# A minibinder on the helical surface of a MarR family regulator

The binder covers a mostly helical surface, where nonpolar side chains lie among several arginines. This surface belongs to a DNA-binding MarR family transcriptional regulator from Actinomycetes. All structures and binding outcomes described here come from computation rather than experiment.

Target sequence: MTRRAPQSTNPGRPDASSEGKLPADLAHAEALRTAVGTFVRQVRSRDTMPLGQAAVLGHLARAGNLPITALAELEGVRHQSMARTVALLVEQGLVATSVDERDRRRVSVGLLGEGARRLGEERWQRANAIATATATALTAEERALAERIPEILGKIGGSIA

Starting design, an 84-residue minibinder: SEVIEVKIKAKAKSPLEIIDKVFEIAIEVEIEGPGKNVKADIDIDGNEFELIKRKDGTQELKTDNPALRWIQFIFFLDQLLFGQ

Predicted complex (target, then binder):
């Protein structure tokens, strides 16, 4: 068995490097896309409430009372699926339903005080996990760089939109 | 088009409790006026922030104190993750 220096990669390969900097730019974009996706998945792994339930509480907090049809549209799900989610939230004491006074065939959903508390707890648990990780995993220099991420993502997002 | 301005004071025993109070306030501001523009000046034991809530329910936390920018960052990530 003859061992040679690992030089099997030829500098003359024309595919990526011969096209200028496009492959490196694509690699950076792919790395960013992967890192963001991994980050979101890791942060959400600490969630204590099913994602669909948390989303409903969020919609109600932002918009006030909403009919089930509007919630279903916002979440891109069938009415029957949203009705089941709302029923679970009612059972937990997080939301209440009522007949819409302007249209008695519609069921309106409103956030209860315990629902608001639970939404805040979920958001707090997520924020606390990020804050703890920032304090333990980042150097001071890395933390300062991280604090610029909102501006950078804002510039990128504004350019795409 | 009218901006509701409020001032909110709170106490906190630790840096993590400051974050907790910020999120409590953000939820309260969200619930208090759907469809309203709100500007809240927040003071948590001398730690000052400005919370902007827009008519569409999106929020932004701002601070002029460099020592608090990491909380501003955490709040930014929360807004991104919730898909507001």
């Amino acid at each position: 068995m003859t061992r040679r220096a690992p030089q099997s990669t030829n500098p003359g390969r024309p595919d990526a490097s011969s096209e200028g900097k496009l492959p490196a730019d694509l690699a950076h974009a792919e790395a960013l896309r992967t890192a963001v996706g991994t980050f979101v998945r890791q942060v959400r792994s600490r969630d204590t409430m099913p994602l669909g339930q948390a989303a409903v509480l969020g919609h109600l907090a932002r918009a006030g009372n909403l009919p089930i049809t509007a919630l279903a549209e916002l979440e891109g799900v069938r009415h029957q699926s949203m009705a089941r989610t709302v029923a679970l939230l009612v059972e937990q004491g997080l939301v209440a339903t009522s007949v819409d006074e302007r249209d008695r065939r519609r069921v309106s959903v409103g956030l209860l005080g315990e629902g608001a508390r639970r939404l805040g707890e979920e958001r707090w648990q997520r924020a606390n996990a990020i804050a703890t990780a920032t304090a333990t995993a980042l150097t001071a220099e890395e933390r300062a760089l991280a604090e610029r991420i909102p501006e950078i993502l804002g510039k990128i997002g504004g350019s795409i939109a | 088009s009218e901006v509701i301005e409020v001032k909110i004071k709170a106490k906190a025993k630790s840096p993590l409790e400051i974050i907790d109070k910020v999120f409590e306030i953000a939820i309260e501001v969200e619930i208090e006026g759907p469809g309203k523009n709100v500007k809240a000046d927040i003071d948590i034991d001398g730690n000052e922030f400005e919370l902007i809530k827009r008519k569409d329910g999106t929020q932004e936390l701002k601070t002029d104190n460099p020592a608090l920018r990491w909380i501003q960052f955490i709040f930014f990530l929360d807004q991104l993750l919730f898909g507001q």

The binder's first helix runs from target Trp124 past Arg123 to Ala61. Its second helix lies against a largely nonpolar patch that includes target Phe39, Val40, Ile130 and Pro150. Each variant is made from, and compared with, the best design so far.

## Along the binder's helices

With Glu30→Tyr, predicted binding is essentially unchanged. Like the glutamate, the tyrosine rests against target Ala61 and Arg62. Elsewhere, binder Phe82 exchanges target Arg126 for Gly58, Arg62 and Leu119, while binder Ile31 and Pro34 lose target Ala61 and Ala63, respectively. The rearrangement brings no apparent net benefit, and Glu30 stays.

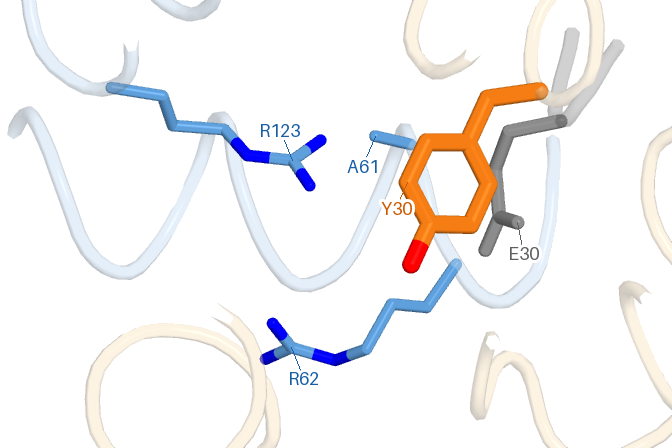
Glu30→Tyr beside target Ala61, Arg62 and Arg123, with the old side chain in gray, the new one in orange and target residues in blue. Throughout, dashed lines are the polar contacts of just the one model drawn; the description keeps to bonds found in a majority of the models.

Asp20→Arg makes the design far more likely to bind, by the model. Both side chains lie against target Trp124 from the first helix, and the salt bridge between binder Asp78 and target Arg123 disappears, so the contacts alone do not explain the gain. One possibility is that arginine's long chain and flat, positive tip suit an aromatic ring better than a short carboxylate does. Arg20 is carried forward.

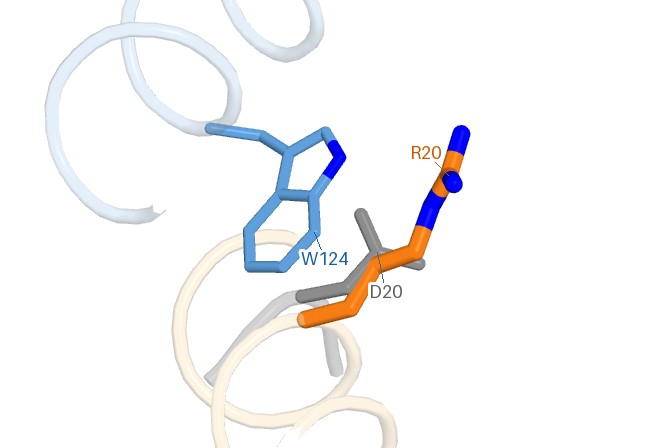
Asp20→Arg beside target Trp124.

In the second helix, Phe76→Asn improves predicted binding. The phenylalanine touches target Pro150 and Leu153, whereas asparagine reaches only Pro150. Binder Leu77 now meets that proline too, and binder Leu80 meets both target residues, although binder Ile31 loses target Ala116 and binder Phe73 loses target Ile149. Removing the bulky ring may let the neighboring leucines settle closer to the target. Asn76 is kept.

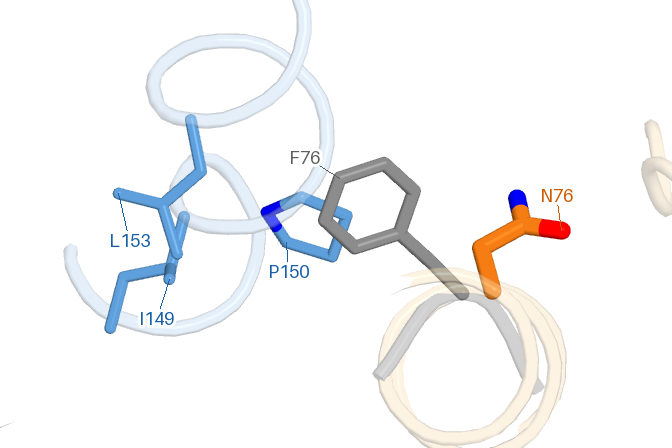
Phe76→Asn with target Ile149, Pro150 and Leu153.

## Around the rim and target Glu147

Leu16→Gln leaves predicted binding about where it was. Either residue contacts target Trp124 from the start of the first helix, and in the variant binder Phe23 also reaches that ring. This edge position seems to accept a polar side chain, but Leu16 remains.

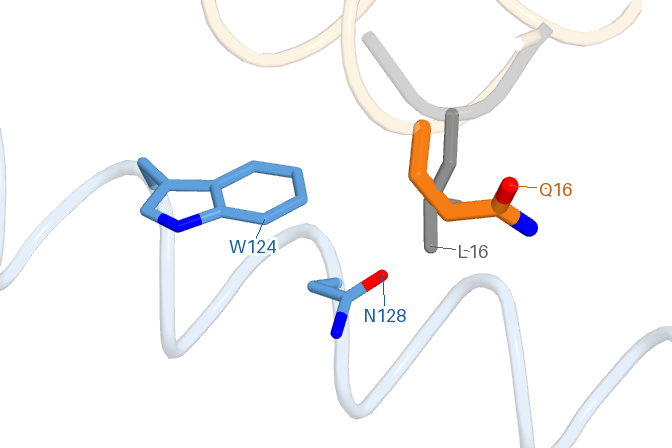
Leu16→Gln near target Trp124 and Asn128.

The Gly57→Glu variant is about as likely to bind, by the model, as the best design so far. On the binder's fourth strand, glycine only grazes target Arg62, and glutamate does no more despite its complementary charge. Binder Gly35 gains a backbone hydrogen bond with that arginine, binder Asp56 meets target Ala63, and binder Ile31 trades target Leu111 for Ala116. Nearby opposite charges do not guarantee a salt bridge, and Gly57 is retained.

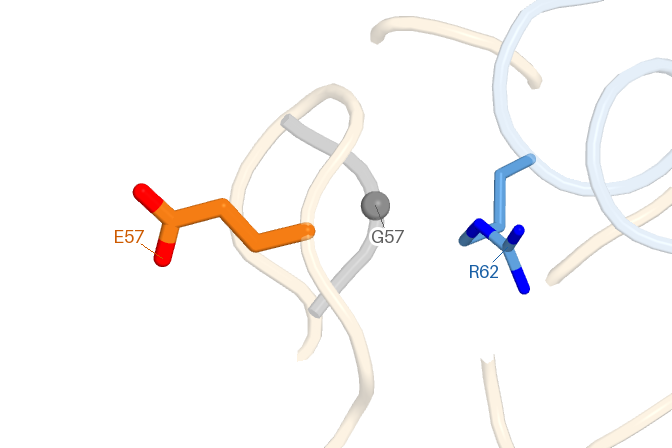
Gly57→Glu near target Arg62.

Glu17→Asp has no appreciable effect on predicted binding. Neither acid makes a lasting contact with the target from this spot on the first helix, which probably explains why length matters little. The design keeps Glu17.

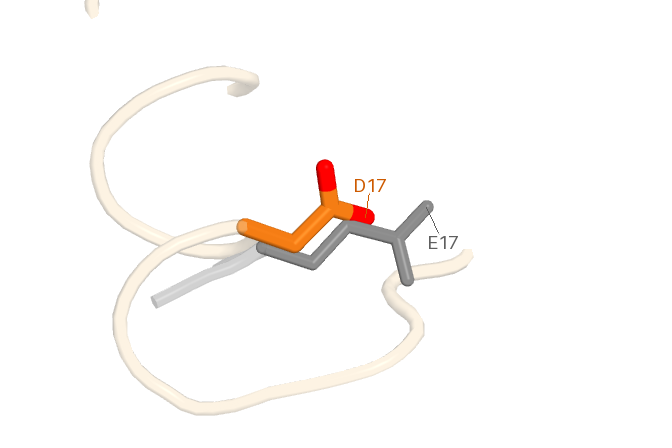
Glu17→Asp, with no target residue close enough to be drawn.

After Arg69→Lys, predicted binding holds steady. Both side chains are positive and merely brush target Glu147 from the second helix, so the substitution appears to exchange one marginal contact for another. Arg69 stays.

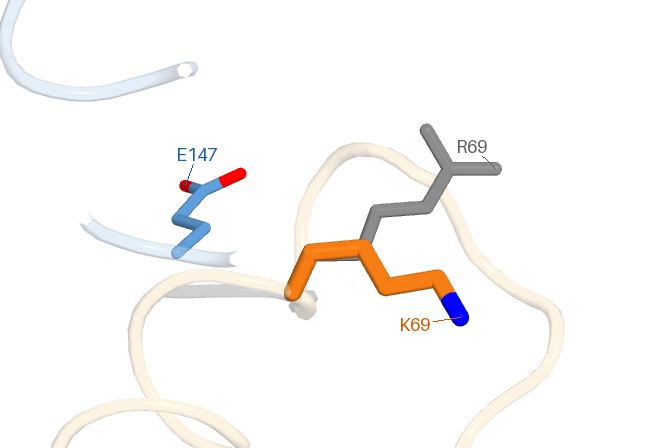
Arg69→Lys near target Glu147.

Phe73→Asp makes the design far less likely to bind, by the model. The phenylalanine, also on the second helix, covers target Ala146, Glu147 and Pro150. Aspartate gives up that packing and puts a negative charge close to the glutamate, while binder Asn76 loses target Pro150. Lost packing and repulsion probably both contribute, and a new contact between binder Phe23 and target Trp124 does not compensate. Phe73 is retained.

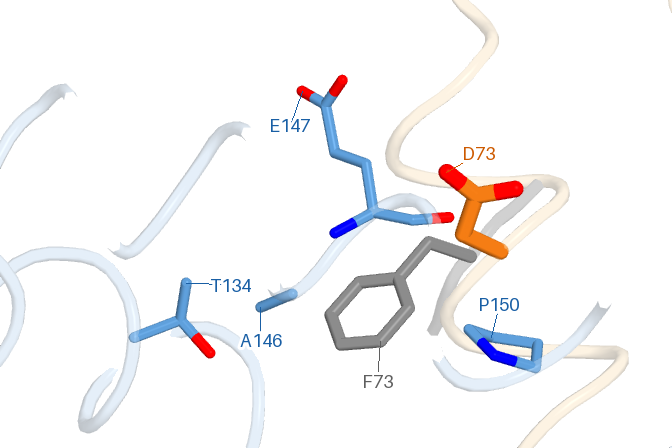
Phe73→Asp among target Thr134, Ala146, Glu147 and Pro150.

## The first helix, from target Ala61 to Trp124

Predicted binding is little altered by Ile31→Val. Isoleucine spans target Ala61 and Leu111, while the smaller valine keeps only Ala61. Elsewhere, binder Trp70 gains a backbone hydrogen bond to target Glu147, which may offset the loss. Ile31 remains.

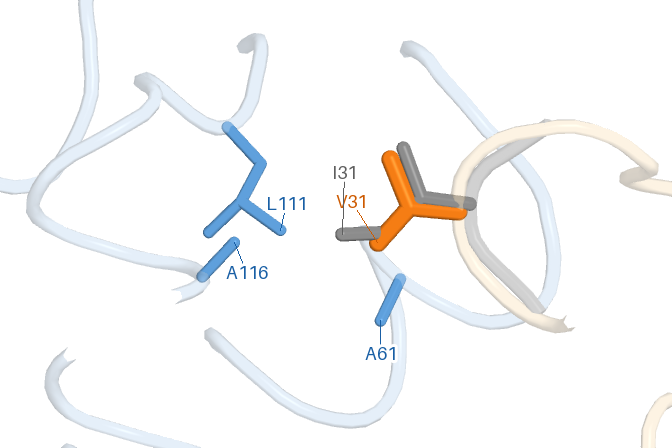
Ile31→Val with target Ala61, Leu111 and Ala116.

With Ile19→Leu, predicted binding is improved. Both isomers sit against target Trp124, and farther along the helix binder Ile31 regains target Ala116. So small a change in contacts leaves the cause uncertain. Leucine lacks isoleucine's branch next to the backbone and may therefore fit the helix more comfortably. Leu19 joins the best design so far.

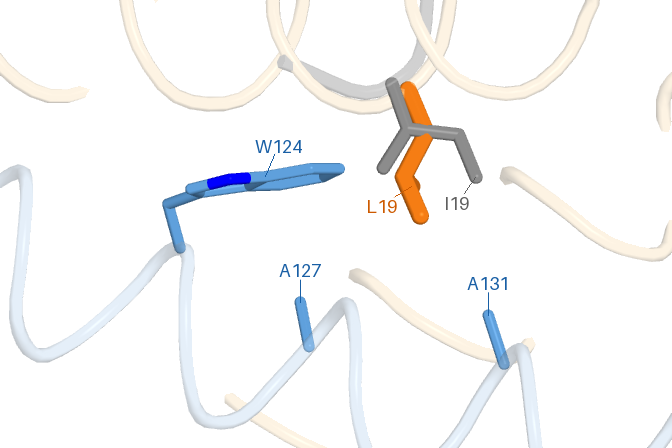
Ile19→Leu with target Trp124, Ala127 and Ala131.

## The middle of the second helix

Asp78→Tyr leaves the design about equally likely to bind, by the model. At this stage the aspartate forms a salt bridge with target Arg126. Tyrosine instead hydrogen-bonds to that arginine and leans on both it and target Arg123. Meanwhile, binder Phe23, Ile27 and Leu77 lose target Arg123, Ala116 and Pro150, respectively. Local gains seem to be balanced by these losses, and Asp78 stays.

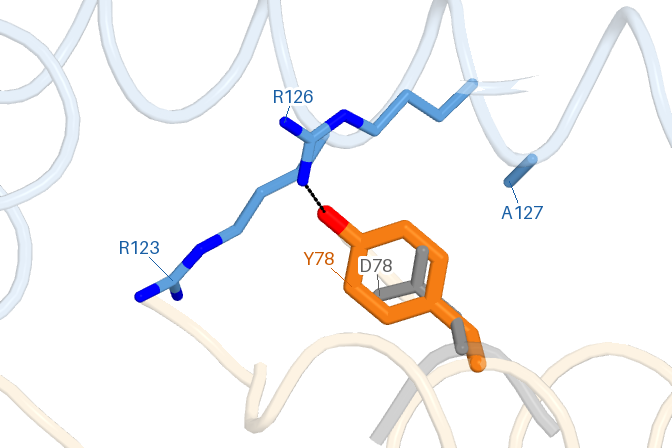
Asp78→Tyr beside target Arg123, Arg126 and Ala127.

For Leu77→Ile, predicted binding is much the same. Leucine touches target Phe39 and Pro150, but isoleucine reaches only the proline. Binder Arg69 gains contact with target Glu147, and binder Ile27 loses target Ala116. The site apparently tolerates either aliphatic shape, and Leu77 is kept.

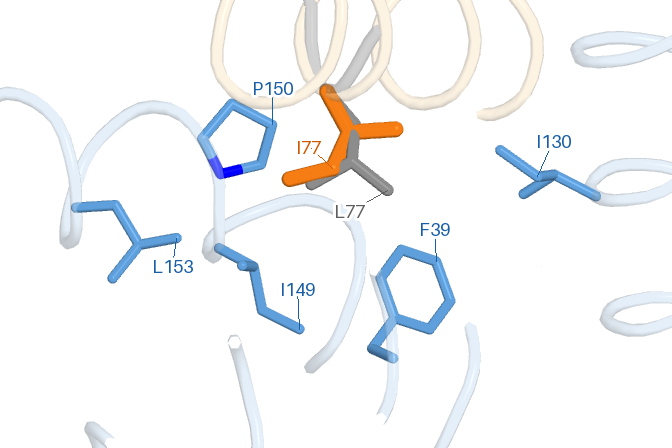
Leu77→Ile among target Phe39, Ile130, Ile149, Pro150 and Leu153.

## The loop and the helix ends

Pro34→Trp produces no clear shift in predicted binding. In the loop after the first helix, tryptophan meets target Ala63 and Gly64 just as proline does, while binder Ile27 loses target Ala116. The much larger side chain finds no new partner, and Pro34 remains.

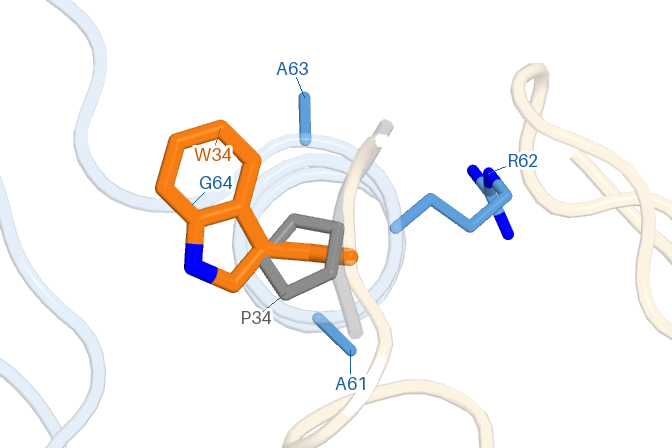
Pro34→Trp beside target Ala61, Arg62, Ala63 and Gly64.

With Leu19→Met, predicted binding is effectively unchanged. Methionine contacts target Ala127 and Ala131 in place of Trp124. Like leucine, it is unbranched next to the backbone, which fits the idea that suiting the helix matters more here than the exact partner. Leu19 stays.

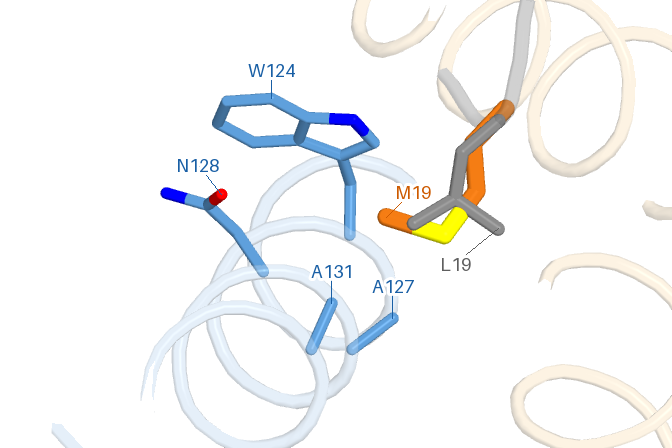
Leu19→Met with target Trp124, Ala127, Asn128 and Ala131.

Phe82→Tyr reduces predicted binding. At the end of the second helix, both rings nestle against target Val40, Val43, Arg44 and Arg126. Tyrosine adds a hydrogen bond to the backbone of target Val40, but binder Leu77 loses target Pro150. Accommodating the hydroxyl may nudge the helix, or removing it from water may cost more than the new bond returns. Phe82 is retained.

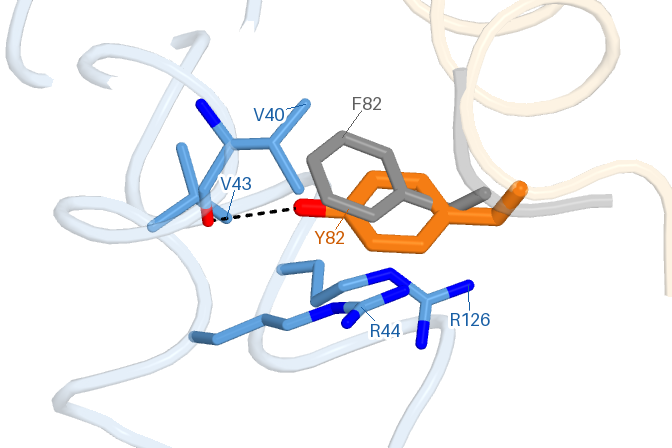
Phe82→Tyr among target Val40, Val43, Arg44 and Arg126.

## The interface as a whole

The best design overall carries Ile19→Leu + Asp20→Arg + Phe76→Asn. By the model, it is far more likely to bind than the starting design, and its interface is predicted with confidence.

Final sequence: SEVIEVKIKAKAKSPLEILRKVFEIAIEVEIEGPGKNVKADIDIDGNEFELIKRKDGTQELKTDNPALRWIQFIFNLDQLLFGQ

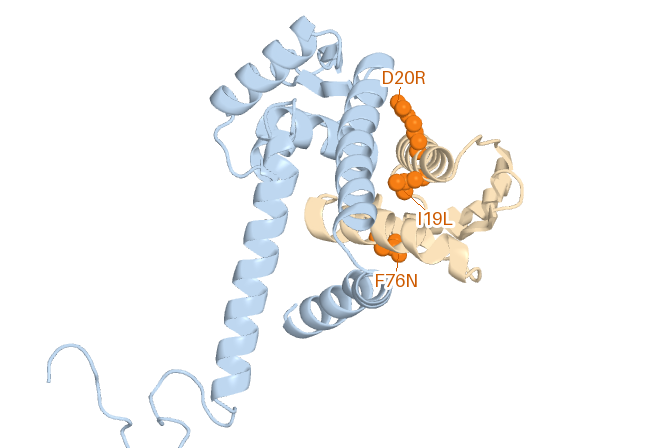
The whole final complex, with the target in pale blue, the binder in pale orange and the side chains from Ile19→Leu + Asp20→Arg + Phe76→Asn as orange spheres.

On the binder's first helix, the predictions favor arginine over aspartate at position 20, against target Trp124, and leucine or methionine at position 19. Binder Phe23, Ile27 and Ile31 continue the nonpolar face toward target Ala61, although the first two are never varied.

On the second helix, the predictions favor phenylalanine at positions 73 and 82 and an aliphatic side chain at 77. At 76 they prefer the smaller asparagine to phenylalanine, with binder Leu80 covering target Pro150 and Leu153. The substitutions tried at binder positions 16, 17, 30, 31, 34, 57, 69 and 78 make little difference.

The predictions argue against replacing the ring at binder position 73 with an acid beside target Glu147, and against adding a hydroxyl to binder Phe82. An extra hydrogen bond or a larger side chain has to be weighed against the packing it may disturb elsewhere.